# A minibinder at the helical face of a response regulator receiver protein

A phenylalanine on one of the target's helices offers a binder a broad, greasy ring to lean on, with a proline and a methionine beside it. The target is a bacterial response regulator receiver protein, and the binder is a 66-residue minibinder with three helices. Every structure and binding effect here is a computer prediction, not a measurement.

Target sequence: MAEDFDFVSATDKPALLAFSTPEWLEIAKSALIELGYKVHTAATHSDFATRFSQIRYQVVIIEECFAANSLEENSTLHLIQGMTMSQRRHATVILFGTSFQTFTPMQAFQQSVHAVINASELFLLKQLIEKAVADNTFFLNSYREAQASTHNS

Starting binder: MESNEELKRRFFRALVELEFGDEYTEEELEKYIELGLKGGKPDPDTIEEEVKIYEKMAERARRRRR

Modelled complex:
Amino acid sequence: MAEDFDFVSATDKPALLAFSTPEWLEIAKSALIELGYKVHTAATHSDFATRFSQIRYQVVIIEECFAANSLEENSTLHLIQGMTMSQRRHATVILFGTSFQTFTPMQAFQQSVHAVINASELFLLKQLIEKAVADNTFFLNSYREAQASTHNS
Amino acid sequence: MESNEELKRRFFRALVELEFGDEYTEEELEKYIELGLKGGKPDPDTIEEEVKIYEKMAERARRRRR
Repeated sequence: MAEDFDFVSATDKPALLAFSTPEWLEIAKSALIELGYKVHTAATHSDFATRFSQIRYQVVIIEECFAANSLEENSTLHLIQGMTMSQRRHATVILFGTSFQTFTPMQAFQQSVHAVINASELFLLKQLIEKAVADNTFFLNSYREAQASTHNS
Repeated sequence: MESNEELKRRFFRALVELEFGDEYTEEELEKYIELGLKGGKPDPDTIEEEVKIYEKMAERARRRRR
């Protein structure tokens, strides 16, 4: 039953949620479904690591205290922070919690994620995810253009 | 031959400029570089290629700002 929901076809847009707060998880799931994603969830840090290694998720949203007592103890966040950009460039990584001001660039840079979202804006999450993805898509297009230009030089 | 450390500084300079534009001091840049080293690294095997790509991106972004 649950395994049928884990199937990802070549045309699916997979997204991965690492949340511990049930209300937040359900709203984030609904937001991603409305945006057309096939949503997977991770219950533990190990589950996240396994799923991320097997599927090229386009969007990843991590709760600040996912399976942890604090941001500093979030092993899933540490895993993402330890990757090279080439290992995770395909994914838009969003950090969600109470410690951030939504879309503050310094906070995203400090945490090595593409965007931060404050939990007080939970009911705008669909629009905020859409903006984060659009911004990263624009960045990746610029990267690919520069890469092609560098090759031709 | 440019050292690995010189390549890392060039890479992070380009990345910081892409994130924050020209609105920072050299002091702020050094702070940003120090912070960034904990969360995102260029791959040592591809750093020369990545630096060129990111510098090209930063150059294009500078032209669009003014």

The phenylalanine is F109. All target residues discussed are numbered above 80, so lower numbers belong to the binder. Initially, binder L15, V16 and F20 rest on F109, while Y32 and L35 meet the target's M106. The binder's third helix lies along the target helix bearing F139, Y143 and A146. Each round mutates the parent sequence, meaning the best design so far.

## The third helix and its charged edges

Applied to the starting parent sequence, V16→D/D43→E/E50→R is predicted to disfavor binding strongly. No reliable pose emerges. E50 forms a salt bridge with the target's R89 and a hydrogen bond with Y143, so arginine would set like charges together. Aspartate at 16 would also put a charge against F109. Either could contribute.

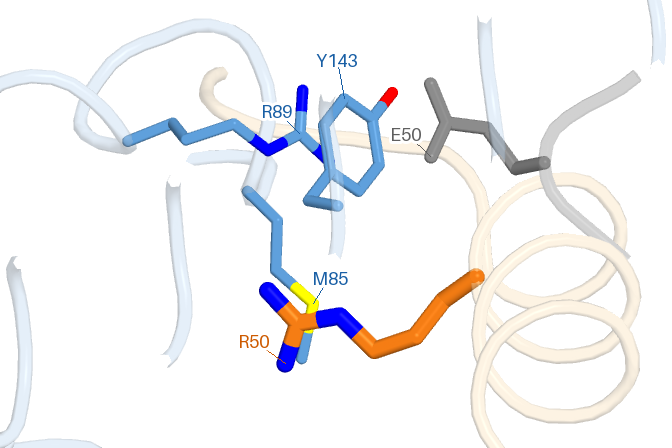
E50→R overlaid on the parent pose near target M85, R89 and Y143, with the old side chain gray, the new orange and target residues blue. In every panel, a dashed line is a polar contact in that particular model; the text counts only contacts that most of the models share.

As far as predicted binding goes, D43→A/K56→R/R60→K is detrimental. Locally it looks attractive: A43 settles on target T84 and M85, R56 adds a hydrogen bond to T150, and K60 trades a hydrogen bond with S149 for a salt bridge with E145. But the binder shifts, taking F11 off M85 and F20 off F109, which may outweigh the gains.

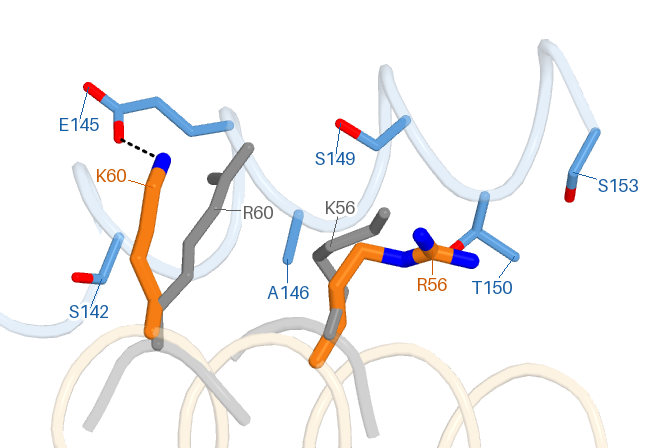
K56→R/R60→K beside target E145, A146, S149 and T150.

What F20→K/L35→F/E50→F does, in the model, is sharply reduce binding. The complex has no dependable arrangement. Lysine brings charge to the nonpolar target patch of P105, M106 and F109, while phenylalanine at 50 can reproduce neither of glutamate's polar bonds.

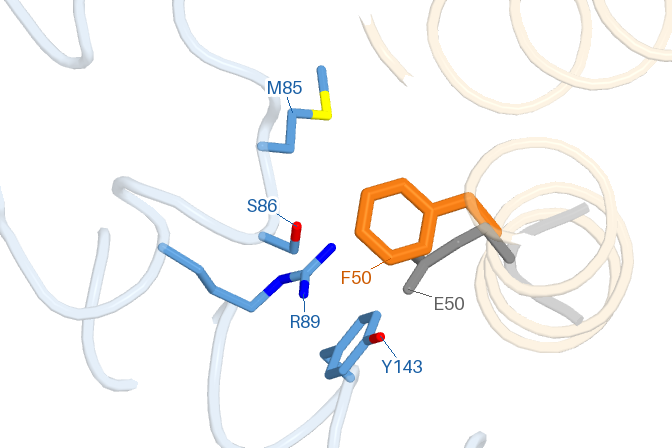
E50→F overlaid on the parent pose near target R89 and Y143.

Predicted binding after G36→A/I53→A/M57→K is far worse than that of the parent sequence. The pose becomes uncertain. In the parent, I53 and M57 together cover the target helix from F139 to Q147, both touching Y143. Shortening one and charging the other plausibly spoils that cover.

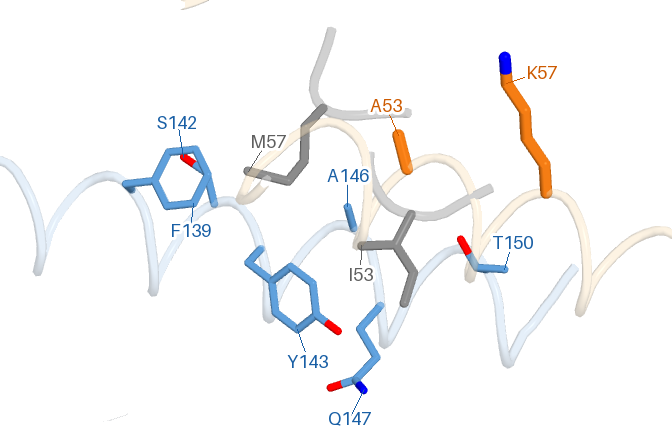
I53→A/M57→K overlaid on the parent pose along target F139, Y143 and A146.

Y32→G/I53→M/R64→E makes computed binding weaker. M53 keeps isoleucine's partners, but glycine gives up the tyrosine's contact with target M106, and E64 loses a faint touch on S142. Binder E50 also stops packing against Y143. The missing ring is a plausible cause, though it is not tested alone.

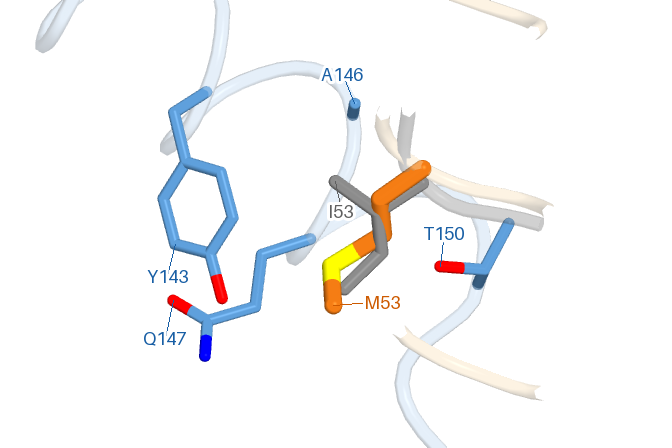
I53→M against target Y143, A146 and Q147.

Applied to the parent sequence, D43→F/E49→N/Y54→K is expected to disfavor binding heavily. The model cannot place the binder with confidence. D43 and E49 only graze the target, whereas Y54 lies against M85, F139 and Y143. Replacing that ring with a charged chain seems the likeliest difficulty.

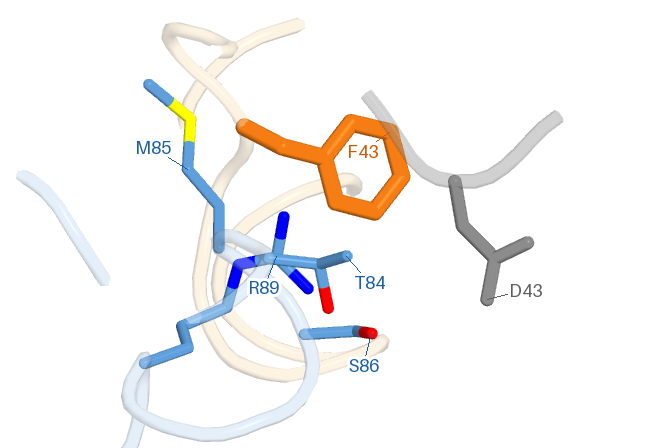
D43→F overlaid on the parent pose near target T84, M85 and S86.

## The second helix, F109 and Q110

For modelled binding, E19→P/L35→E/K38→L is highly detrimental. L38 reaches target F109, but E35 abandons M106 and Q110. Binder L15 leaves F109, and F20 leaves P105 and M106. Proline may distort the first helix, and glutamate is a poor substitute for leucine against a methionine.

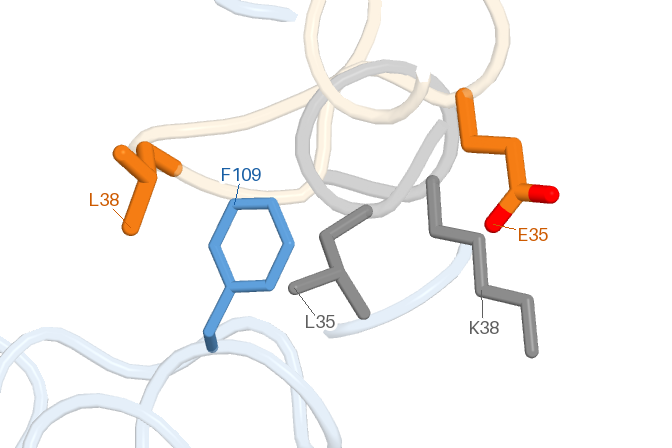
K38→L/L35→E near target F109, with the old binder overlaid on the new pose.

What K8→I/K31→E/L35→I does, by prediction, is boost binding. I35 keeps leucine's contact with target Q110 and exchanges M106 for F109, while binder G40 gains a backbone hydrogen bond to Q81. Branching nearer the backbone may suit this spot. Neither I8 nor E31 holds a steady target contact, but indirect effects remain possible. All three mutations pass into the parent sequence.

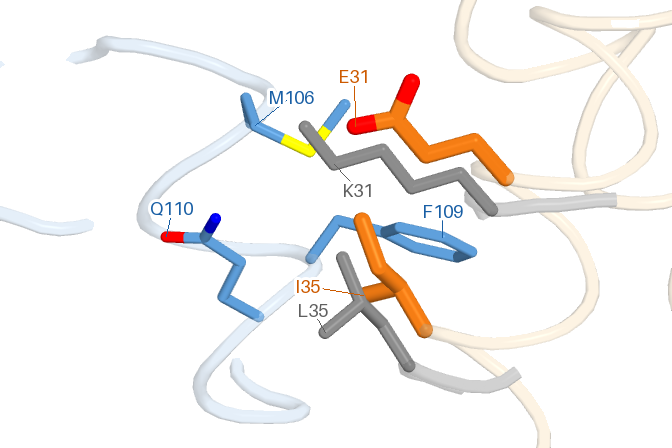
L35→I/K31→E beside target M106, F109 and Q110.

## The Y143 helix and the binder's loop

Computed binding after G39→K/I53→F/M57→E is much poorer than that of the parent sequence. No trustworthy pose is found. Glutamate puts a charge where methionine covers target F139 and Y143, echoing the earlier lysine there. The larger residues at 39 and 53 may also crowd the interface.

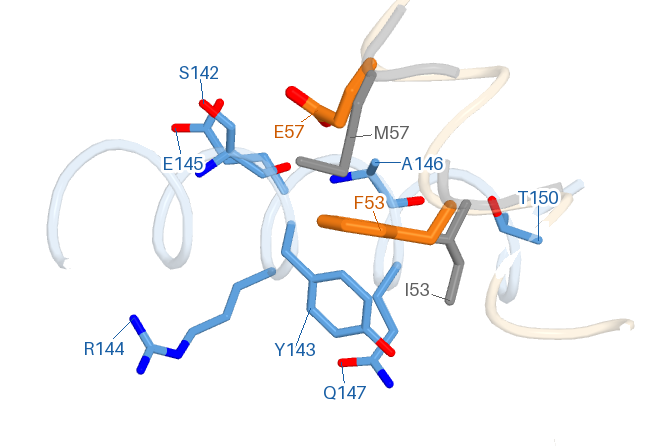
I53→F/M57→E overlaid on the parent pose along target S142, Y143 and A146.

F20→D/G40→L/K56→R makes predicted binding far weaker. The binder's placement is again uncertain. Aspartate replaces a ring on the nonpolar patch around target P105. G40 bonds through its backbone to Q81 and S112, an approach that a leucine side chain could obstruct.

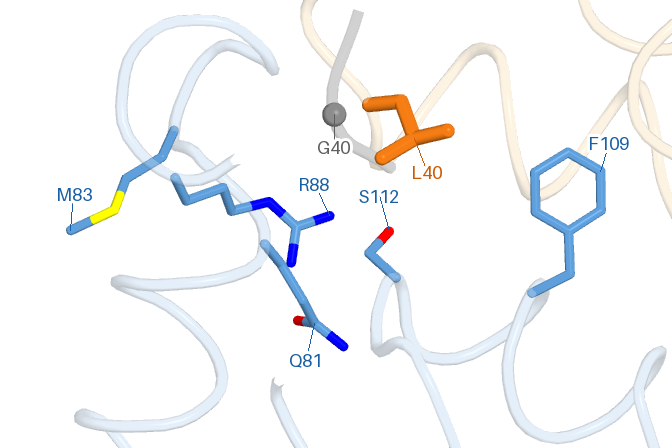
G40→L near target Q81, M83 and S112.

In the current parent sequence, F20→K/Y54→L/M57→I is predicted to disfavor binding greatly. It yields no convincing complex. Leucine and isoleucine remain hydrophobic but may not reach target F139 and Y143 as tyrosine and methionine do. The accompanying charge at 20 prevents a clean test of that idea.

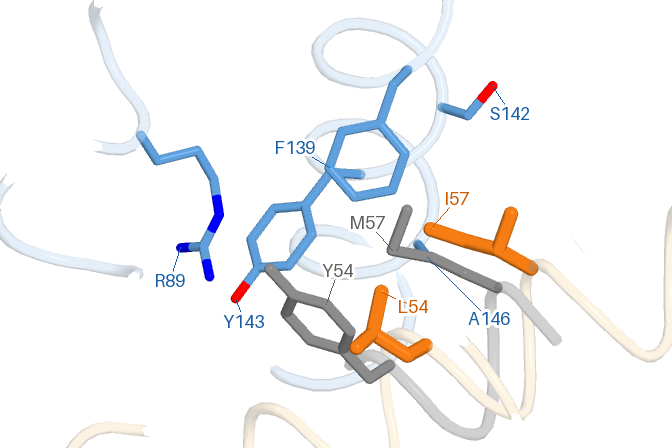
M57→I/Y54→L overlaid near target F139, S142 and Y143.

Where predicted binding is concerned, Y32→F/I35→W/D43→L is very detrimental. F32 adds target F109 to its M106 contact, but W35 retains only Q110, and L43 merely brushes T84 and M85. The backbone hydrogen bonds from binder G40 to Q81 and K41 to M85 both vanish, suggesting that the bulky tryptophan may displace the neighboring loop.

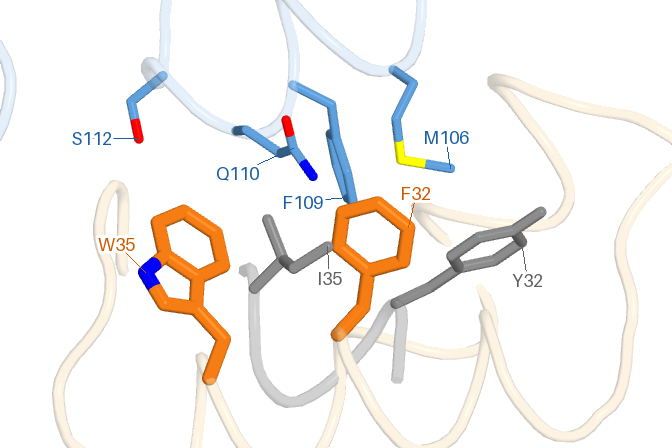
I35→W/Y32→F beside target M106, F109 and Q110.

The modelled effect of F20→I/I35→N/K41→P is to cut binding steeply. I20 holds only target P105, and N35 loses F109. Proline, which has no backbone NH to donate, gives up the hydrogen bond to M85, and binder G40 loses its bonds too. Both nonpolar packing and loop attachment appear to suffer.

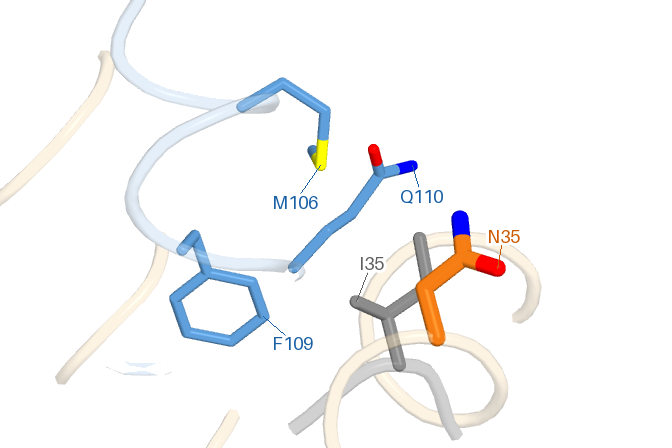
I35→N beside target M106, F109 and Q110.

Expected binding after F20→A/E50→K/Y54→W falls far below that of the parent sequence. No pose is well supported. Alanine removes most of the side chain covering the target's P105 patch, lysine confronts R89 with another positive charge, and tryptophan may be too large beside F139 and Y143.

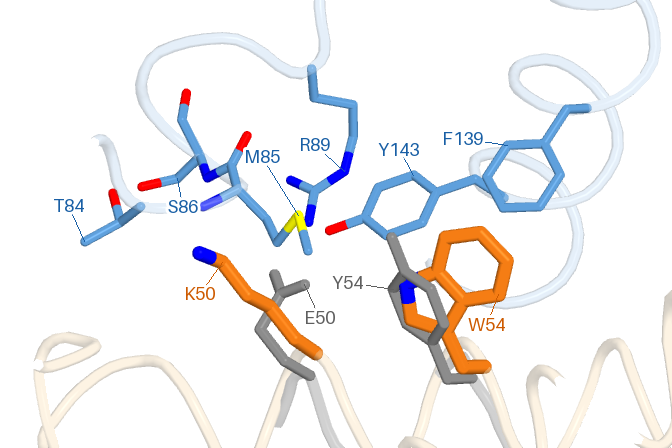
E50→K/Y54→W overlaid on the parent pose near target R89, F139 and Y143.

## The P105 patch and the M85 edge

V16→L/F20→I/K41→L makes modelled binding weaker. Although all three replacements are hydrophobic, L16 and I20 make no lasting contact with the target, and L41 loses the backbone bond to M85. Binder F12 moves onto F109, apparently without making up the difference.

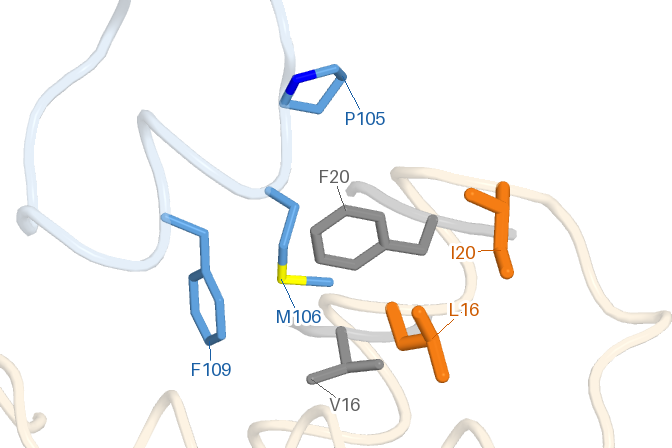
F20→I/V16→L near target P105, M106 and F109.

Applied to the parent sequence, E19→D/F20→L/K41→D is predicted to favor binding. L20 releases target F109 but keeps P105 and M106, perhaps fitting better than isoleucine because it branches farther from the backbone. D41 nestles against T84 and M85 and hydrogen-bonds to the M85 backbone, while D19 makes only glancing contact.

Elsewhere, binder L15 gains M85, E28 meets M106, and E31 now hydrogen-bonds to Q110, although V16 leaves F109 and G40 loses its hydrogen bonds. The benefit cannot be assigned to one mutation, and all three are carried forward.

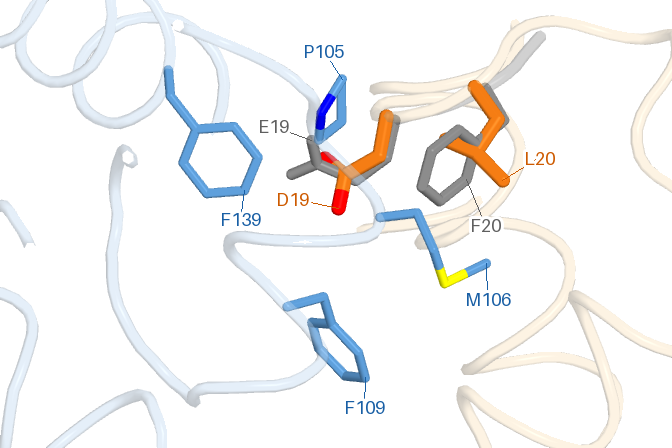
F20→L/E19→D near target P105, M106 and F109.

In terms of computed binding, F12→M/G39→S/Y54→R is detrimental. M12 and S39 both come to rest on target F109. R54, however, keeps only F139 of the tyrosine's three partners and brings a positive charge close to R89. Lost packing and repulsion probably cost more than the added contacts supply.

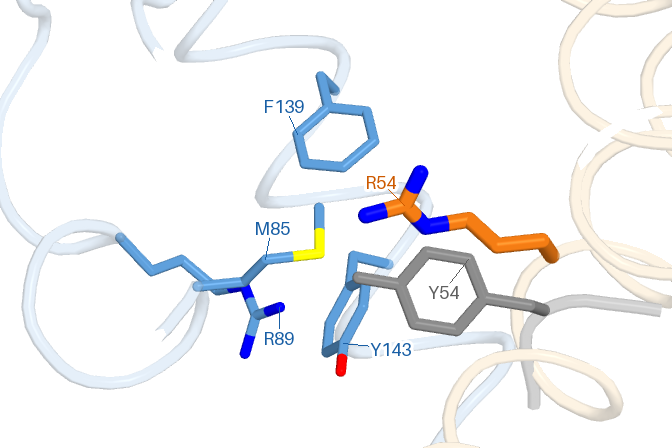
Y54→R among target M85, R89, F139 and Y143.

What L15→I/Y32→F/D41→M does, in the prediction, is reduce binding greatly. I15 loses target M85 and scarcely reaches F109, and F32 keeps only M106. M41 has a backbone bond to M85 but lacks aspartate's packing there and on T84. Binder E31 also lets go of Q110. Even conservative replacements may thus disturb a close fit, though the methionine could share the blame.

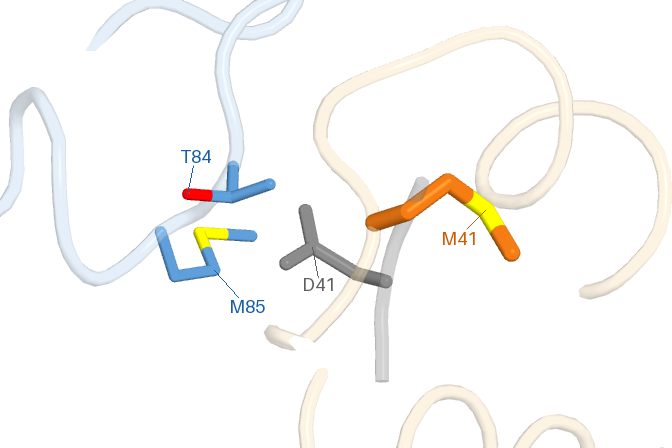
D41→M beside target T84 and M85.

## What the target wants from a binder

The best design combines K8→I/K31→E/L35→I with E19→D/F20→L/K41→D. Its predicted binding is far better than that of the start, and its interface is modelled with confidence.

Final binder: MESNEELIRRFFRALVELDLGDEYTEEELEEYIEIGLKGGDPDPDTIEEEVKIYEKMAERARRRRR

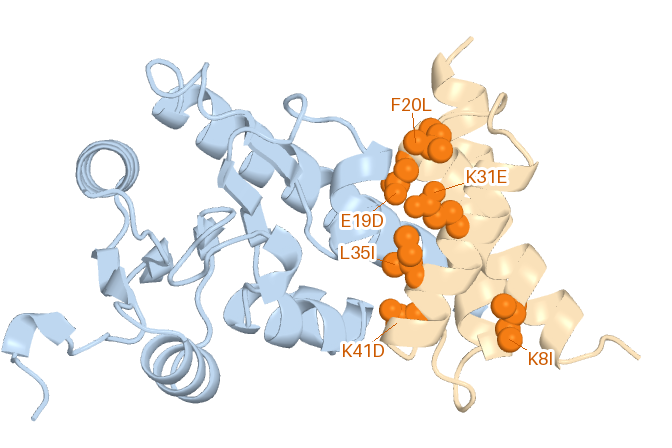
The final complex, with the target pale blue, the binder pale orange and side chains that differ from the start as orange spheres.

Because mutations always come in threes, preferences at single positions are inferences. Around the target's P105, M106 and F109, the predictions favor well-fitted hydrophobic side chains: leucine at binder 15 and 20, tyrosine at 32 and isoleucine at 35. Variants with a charged, tiny or isoleucine residue at 20 all fare worse, as do those with aromatic or polar residues at 35.

Along the target's F139, Y143 and A146, they favor keeping binder I53, Y54 and M57, with no charge at 54 or 57. Glutamate suits position 50, hydrogen-bonding to Y143 even though the final model lacks its original salt bridge to R89. Positive charges at 50 or 54, close to that arginine, are best avoided.

At the edges, the predictions favor binder E31 beside target Q110, and D41 beside T84 and M85, with F11 and L15 also covering M85. They give no support to proline at 19 or 41, or to extra contacts gained at the expense of these hydrophobic patches.